# Side-chain recognition between a minibinder and a Rieske domain-containing protein

The target was a Rieske domain-containing protein from Actinomycetes.

Target sequence: MRLPDPLGGGLQEVHVVTFSVAGRNNCAVIAGEPYVYARTDEGSFVMRARCPHRGGPLHLAELAPEGNRLVCPWHERKTSLTRLRQEIPAVRSGDTVTAVFPGLPDAEVCTGHRPLSADLAG

Starting minibinder sequence: QPPPPGPPLDLNSPEVQALRRELDEFAANSKLSPAQKEELRNKLAAIEEEFSGTPENPEIASMSPEEKLREFRQMAESIRRQEEAKAQ

Folding the sequences together gives this model.
Amino acid sequence: MRLPDPLGGGLQEVHVVTFSVAGRNNCAVIAGEPYVYARTDEGSFVMRARCPHRGGPLHLAELAPEGNRLVCPWHERKTSLTRLRQEIPAVRSGDTVTAVFPGLPDAEVCTGHRPLSADLAG
Amino acid sequence: QPPPPGPPLDLNSPEVQALRRELDEFAANSKLSPAQKEELRNKLAAIEEEFSGTPENPEIASMSPEEKLREFRQMAESIRRQEEAKAQ
């Protein structure tokens, strides 16, 4: 899908991907980067599934006791839910979510499965 | 440009096998619910998947086998600590 760039006068490409909120196809992989639909007490949103620190499984992270942050299970690094929520625009419809990923025009897109922690599985 | 990968961690080594046994004993003796035990298994499986070949993180992938074992152990210990806190 291509969008006009109002400042640059050209077309920008984004990836619009629809995937399941749960089950076998609950993970969208865009250019090798996995994303999942998180359902938390503080909101529901599409988020990256790898921790920025060393790529730990953020989809298995738990909400910190003070709230608003996820604790990566591998190195206990905390990542802000507020920031994760803002990275990927998405709209849920029933059992699917449609998200908009910025990226290279030829980036590979596929789906797969990632189990979610209880704090992310809603 | 990423550093070249180092030698892989041998997941069948006595050191990794000892860690697996320790974690299995922790899970067996814990007061974790069945759902919490499943989460523990998923977190540990993610470690093993990362180290089953060349790790996706280039910093980890370039480590020596001894450094990879240390990383594996630290990840497993972090998970165990977090799950112990839930069993309180």

All structures and changes in binding described here came from prediction, and none from measurement.

## 1. E71I

When E71I was modeled, the complex with the target was stabilized. E71, in the binder's helix 4, had formed a salt bridge with target R54 and a hydrogen bond to target H75. Isoleucine gave these up and rested against target W74, a loop residue whose broad indole ring suits a nonpolar partner.

The binder also shifted, altering the contacts of helix 2: its E50 paired with target R114, and its E39 moved away from the like-charged target E62. The gain may have come from covering the tryptophan, from this repositioning, or from both. The mutant became the current lead.

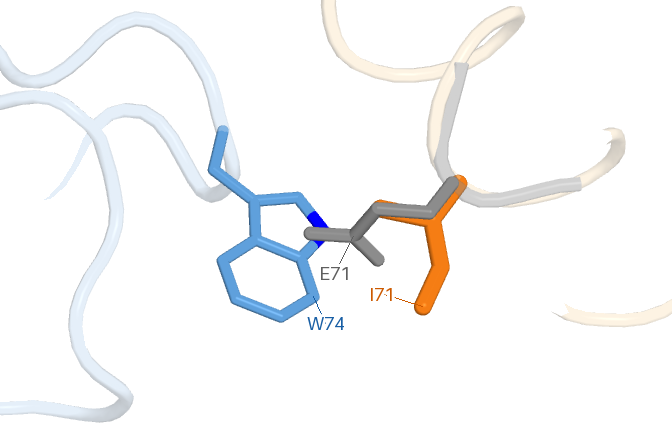
E71I beside target W74, with the old binder laid onto the new pose, the old side chain in gray, the new one in orange and the target residue in blue. In every panel, a dashed line is a polar contact in that particular model; the text counts only contacts that most of the models share.

## 2. E39D/A46G/E56G

In the prediction, the E39D/A46G/E56G mutant looked like a better binder than the current lead. In binder helix 2, the shorter D39 kept a hydrogen bond to the backbone of target A118, although it lost contact with target S117 and lay near the negative charge of target E62. Binder G46 only grazed target L60 and P115, against which alanine had packed. Binder loop position 56 bonded to target R50 through its main chain, so glycine preserved that interaction.

Binder N42 also gained a hydrogen bond to the backbone of target L116. Smaller side chains may have let the binder settle more comfortably, but no single mutation could be credited. All three were carried forward in the current lead.

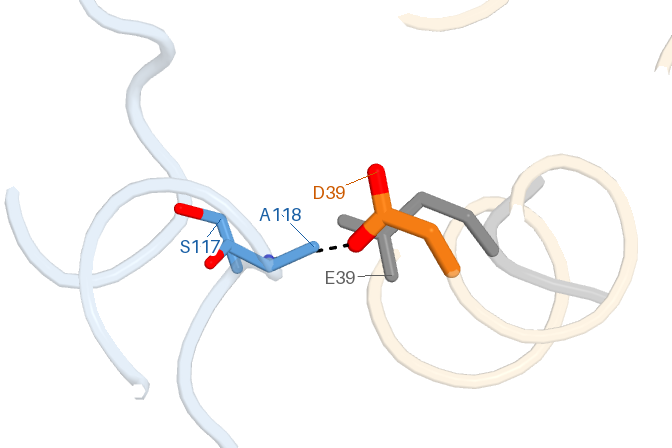
E39D with target S117 and A118.

## 3. I47L/E59A/A76I

Following I47L/E59A/A76I, the binder was expected to hold the target less tightly than the current lead did. Alanine removed the salt bridge between E59, in binder helix 3, and target R54. The binder adopted a different pose, with A59 against target Q86 and P89. Its residue 47, formerly at the fringe of target L60, now met target V91, while its residue 76 had no lasting contact in either form. The lost charge pair was a plausible but unproven cause, and the mutations were dropped.

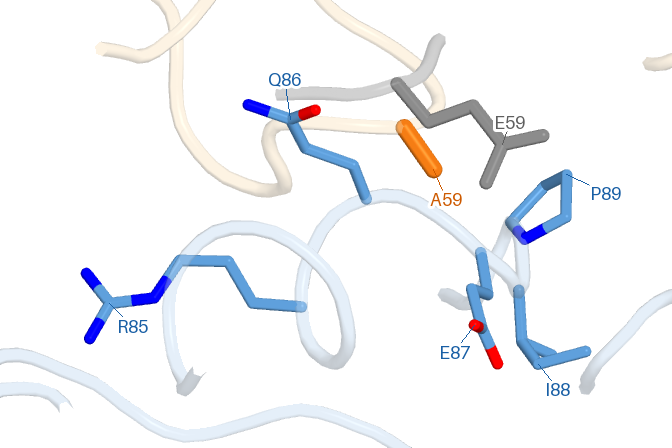
E59A near target Q86, P89 and their neighbors, with the old binder laid onto the new pose.

## 4. N42A/P55F/S78P

The predicted effect of N42A/P55F/S78P on binding was strongly detrimental, and the mutant was discarded. No reliable arrangement of the complex emerged, so only the former contacts could be interpreted. Binder N42 had hydrogen-bonded to the backbone of target L116, and binder P55 had lain against target V29. S78, in binder helix 4, had touched target P73 and hydrogen-bonded to target E76. Alanine and proline cannot supply those side-chain hydrogen bonds, and proline tends to disrupt a helix, so several causes were possible.

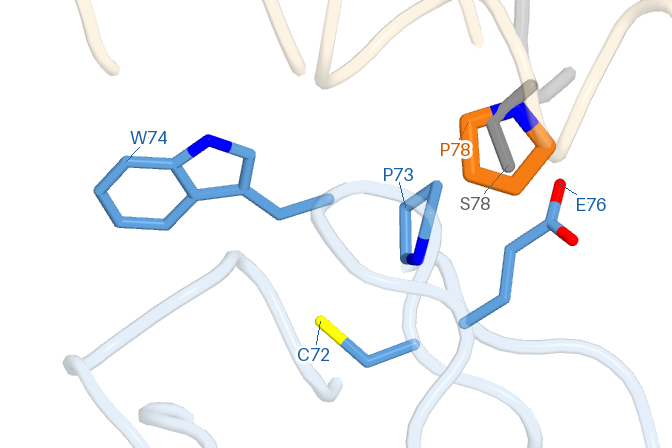
S78P with target C72, P73, W74 and E76, the mutant laid onto the earlier design's pose.

## 5. N57Q/I71F/M75I

Modeling N57Q/I71F/M75I greatly destabilized the complex, and the binder could not be placed with confidence. In the current lead, loop residue N57 hydrogen-bonded to the backbone of target R54 and G55, an interaction sensitive to side-chain length. Binder I71 and M75 both covered target W74, with M75 also reaching target P57. A longer amide, a rigid ring and a branched replacement for flexible methionine might each have spoiled the fit despite similar chemistry. None was retained.

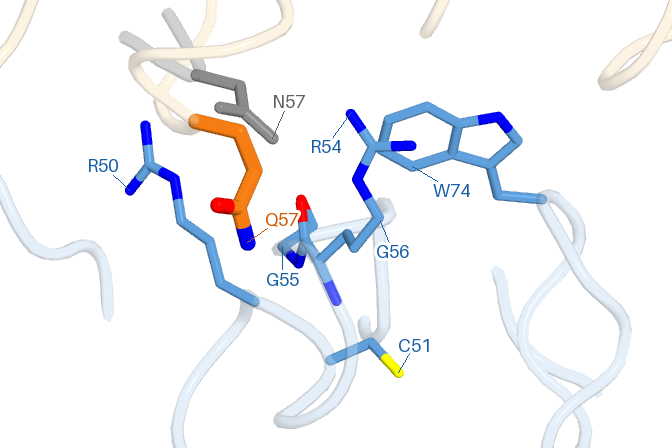
N57Q among target residues including R50, R54, G55 and W74, the mutant laid onto the earlier design's pose.

## 6. E49M/I60R/K86L

The E49M/I60R/K86L mutant was predicted to be a far worse binder than the current lead and was set aside. Its position on the target was uncertain. Binder E49 had only brushed target H113 and R114, but I60, in binder helix 3, had packed against target W74. K86, in binder helix 4, had formed salt bridges with target E62 and D119. The mutations thus put a charge into a nonpolar contact and withdrew one from an acidic site, either of which could have been costly.

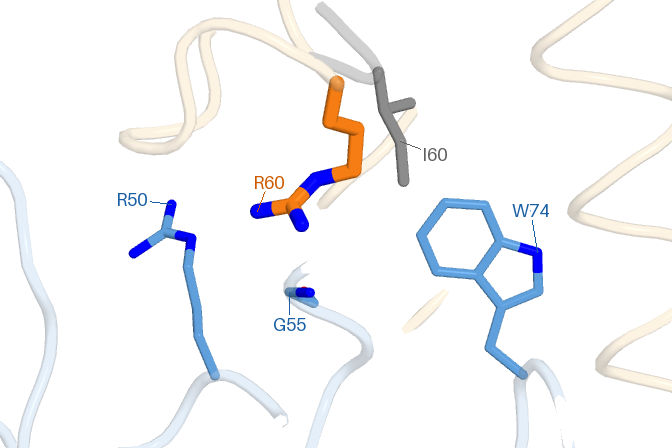
I60R with target R50, G55 and W74, the mutant laid onto the earlier design's pose.

## 7. A76I

With A76I alone, the binder was expected to bind about as tightly as the current lead. Neither side chain at this helix 4 position made a persistent contact with the target, which probably explained the tolerance. Elsewhere, binder E50 and N57 gained contacts with target R50, while some polar interactions lapsed, including the salt bridge from binder E59 to target R54. The current lead was kept.

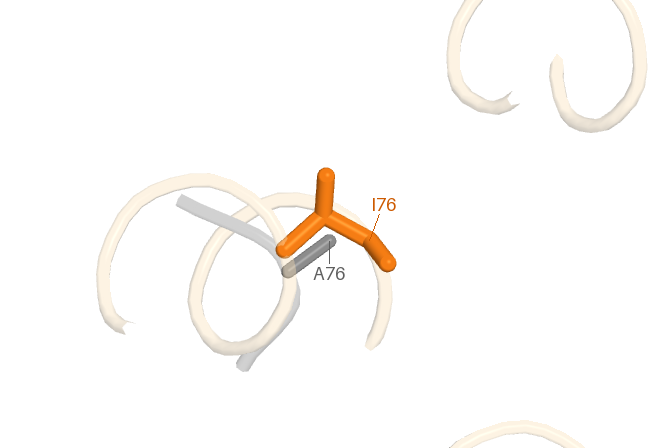
A76I, with no target residue close enough to be drawn.

## 8. P55W/I71Y/K86G

The computed effect of P55W/I71Y/K86G was severely detrimental, with no dependable model of the bound state. The mutations altered separate parts of the interface: binder P55 had met target V29, binder I71 target W74, and binder K86 target E62 and D119. Large aromatic rings may have crowded the nonpolar sites, while glycine removed a complementary charge and is poor at sustaining a helix. These effects could not be separated, and the mutant was rejected.

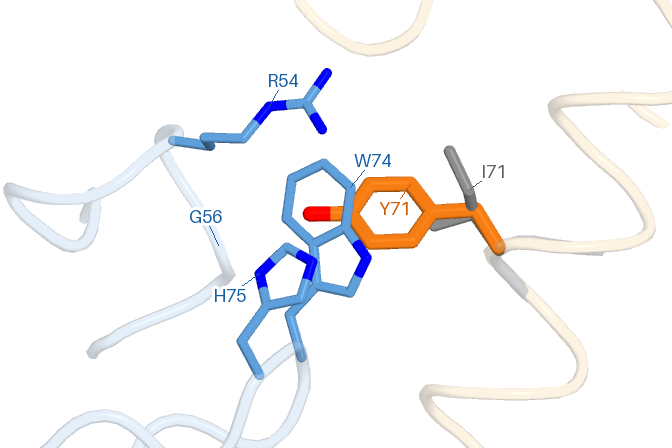
I71Y with target R54, G56, W74 and H75, the mutant laid onto the earlier design's pose.

## 9. G46K

When G46K was modeled, the complex was greatly destabilized. G46, in binder helix 2, had lain just within reach of target L60 and P115. The mutant took up a different pose, in which its lysine paired with target E13 and leaned on target V14. The original site had accommodated alanine and glycine, but a long, charged side chain probably suited neither its limited space nor its nonpolar character. Glycine was retained.

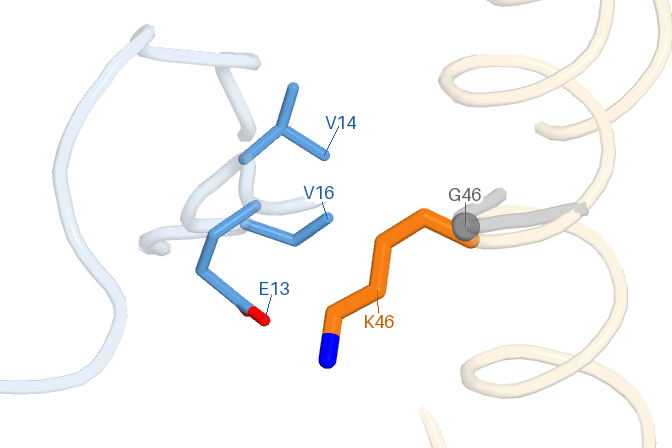
G46K with target E13, V14 and V16, the old binder laid onto the new pose.

## 10. I47L

The modeled I47L mutant looked like neither a better nor a worse binder than the current lead, and was not adopted. In binder helix 2, isoleucine had skimmed target L60, and the equally sized leucine lightly touched target P57 and L60. At target W74, binder M63 gained a contact as binder Q74 lost its hold.

Since I47L and A76I were each neutral alone, E59A became the likeliest source of the loss in mutant 3. It was never isolated, however, and mutant 7 had lost the E59 salt bridge without evident cost.

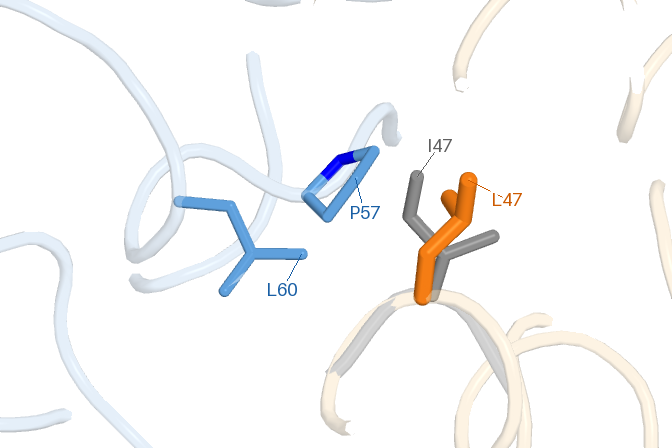
I47L with target P57 and L60.

## 11. G46A/A61R/Q82E

Following G46A/A61R/Q82E, the binder was predicted to bind much less tightly, so the current lead stood. The pose shifted: binder residue 82 left target E62 and V71 for target T18, and binder residue 46 left target L60 and P115 for the edge of target V91, R92 and S93. Binder residue 61 had no consistent partner before or after.

Repulsion between the new E82, in binder helix 4, and target E62 was a reasonable explanation, though not tested alone. Alanine at binder position 46 seemed a weaker candidate, having occupied the original site in earlier designs.

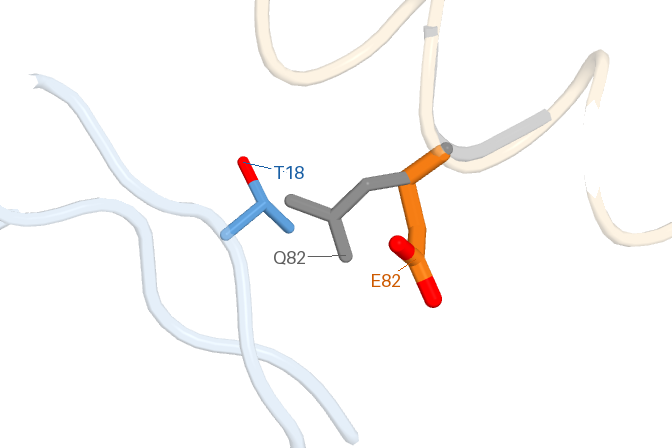
Q82E with target T18, the old binder laid onto the new pose.

## 12. P55F

The effect of P55F alone on predicted binding was strongly detrimental and left the bound pose unresolved. Binder P55 had rested on target V29 while its backbone hydrogen-bonded to target R114. Proline's compact ring restricts the main chain and may have shaped the loop for these contacts, whereas phenylalanine is bulkier and imposes less restraint. This mutation could by itself have accounted for the decline of mutant 4, and it cast suspicion on P55W in mutant 8. Proline was kept.

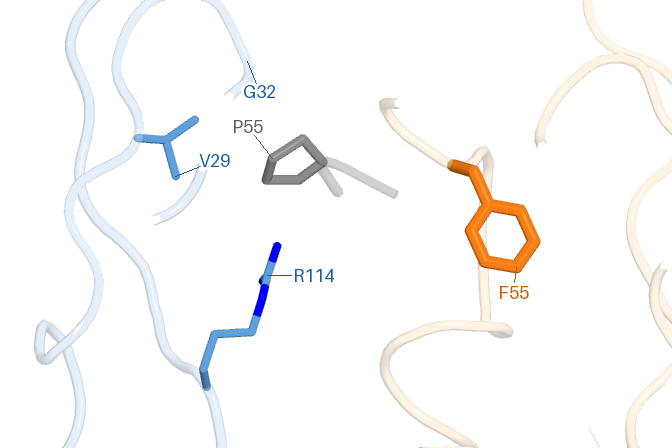
P55F with target V29, G32 and R114, the mutant laid onto the earlier design's pose.

## 13. I47F

When I47F was modeled, the complex was severely destabilized and no trustworthy pose was found. The slight contact between binder I47 and target L60 did not explain so large a loss. Because leucine had been tolerated, the larger, rigid ring may have crowded the interface or disturbed the binder's own helix packing. Isoleucine stayed.

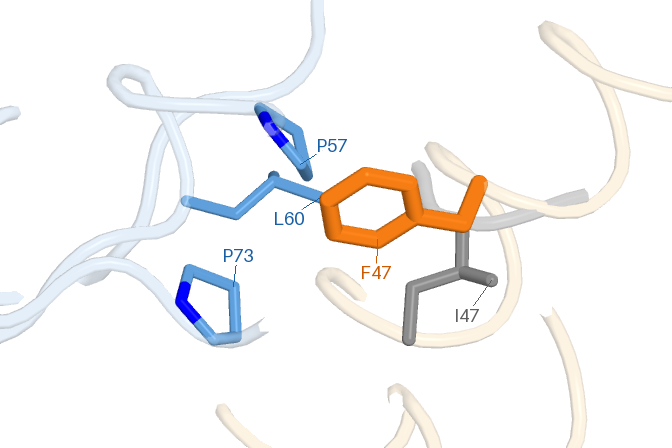
I47F with target P57, L60 and P73, the mutant laid onto the earlier design's pose.

## 14. K86M

The K86M mutant looked, by computation, like a far worse binder than the current lead and was discarded. Binder K86 had lain along target E62 and formed salt bridges with it and with target D119. Methionine found no stable partner, and the binder docked differently. Since methionine offers a long, flexible chain without the charge, the result suggested that lysine's ammonium group was the important feature.

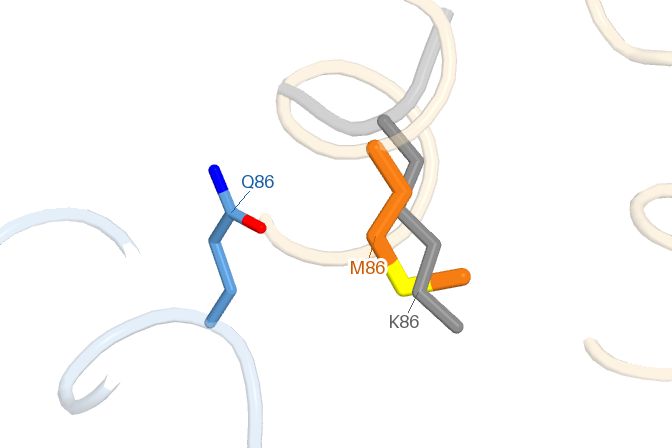
K86M with target Q86, the old binder laid onto the new pose.

## 15. K86N

After K86N, the binder was expected to hold the target far less tightly. The salt bridges to target E62 and D119 again disappeared, the pose changed, and asparagine made no sustained contact. A short polar side chain thus failed to replace lysine, just as a long nonpolar one had, strengthening the inference that this site needed a positive charge. The current lead was unchanged.

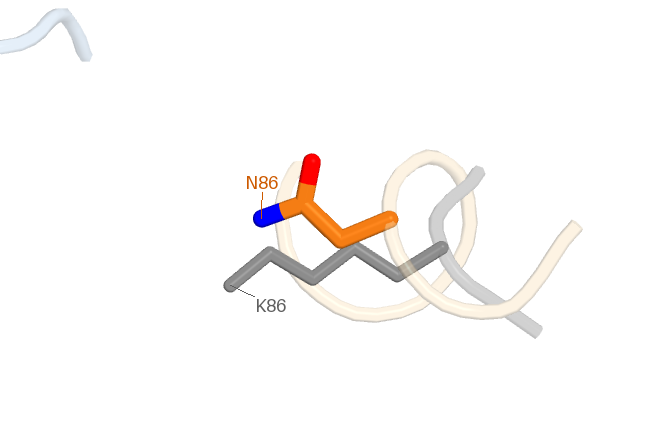
K86N, with the old binder laid onto the new pose and no target residue near enough to be drawn.

## 16. I60V/R81N/Q82Y

The predicted effect of I60V/R81N/Q82Y was highly detrimental, and the mutant had no well-defined place on the target. Valine shortened binder I60, which had touched target W74. In binder helix 4, asparagine removed the charge that had paired R81 with target E76, and tyrosine added bulk where Q82 had fitted against target E62 and V71. Any of these could have contributed, and none was kept.

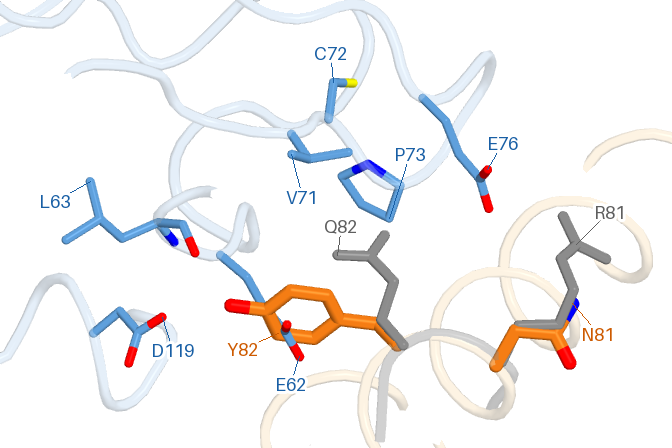
Q82Y and R81N with target residues including E62, V71, P73 and E76, the mutant laid onto the earlier design's pose.

## The final design

The best design overall was mutant 2, carrying E39D/A46G/E56G/E71I. It was predicted to bind far better than the starting design, with a confidently modeled interface.

Final sequence: QPPPPGPPLDLNSPEVQALRRELDEFAANSKLSPAQKEDLRNKLAGIEEEFSGTPGNPEIASMSPEEKLRIFRQMAESIRRQEEAKAQ

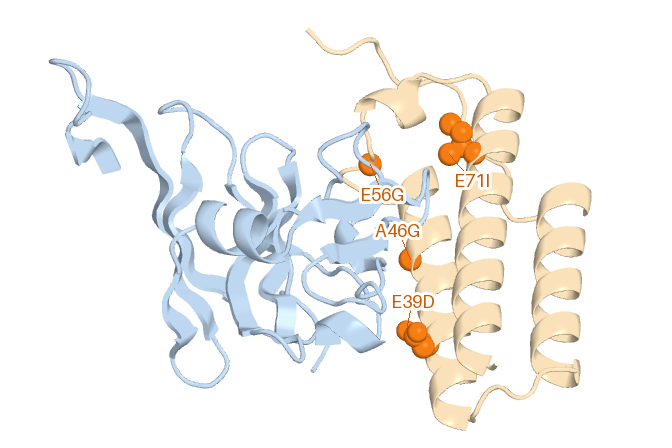
The final complex, with the target in pale blue, the binder in pale orange and the side chains that differ from the start as orange spheres.

## What the predictions favored

The predictions favored aliphatic side chains around target W74, supplied by binder I60, I71 and M75, with binder I79 against the adjacent target P73. Among these, the evidence was most direct for I71, which improved on a glutamate despite sacrificing a salt bridge.

Around this nonpolar patch, the models favored complementary charges, above all binder K86 opposite target E62 and D119. Binder R81 paired with target E76 and binder E59 with target R54, while binder N42, N57 and S78 supplied hydrogen bonds, although these five residues were changed only alongside others. Compact residues were preferred elsewhere on the binder: proline at 55, isoleucine or leucine at 47, and D39, G46 and G56 as a set.

The clearest things to avoid in the binder were a neutral residue at 86, phenylalanine at 47 or 55, and lysine at 46. Combined mutants argued more tentatively against aromatic rings at 71, arginine at 60, proline at 78, and an acidic or bulky residue at 82.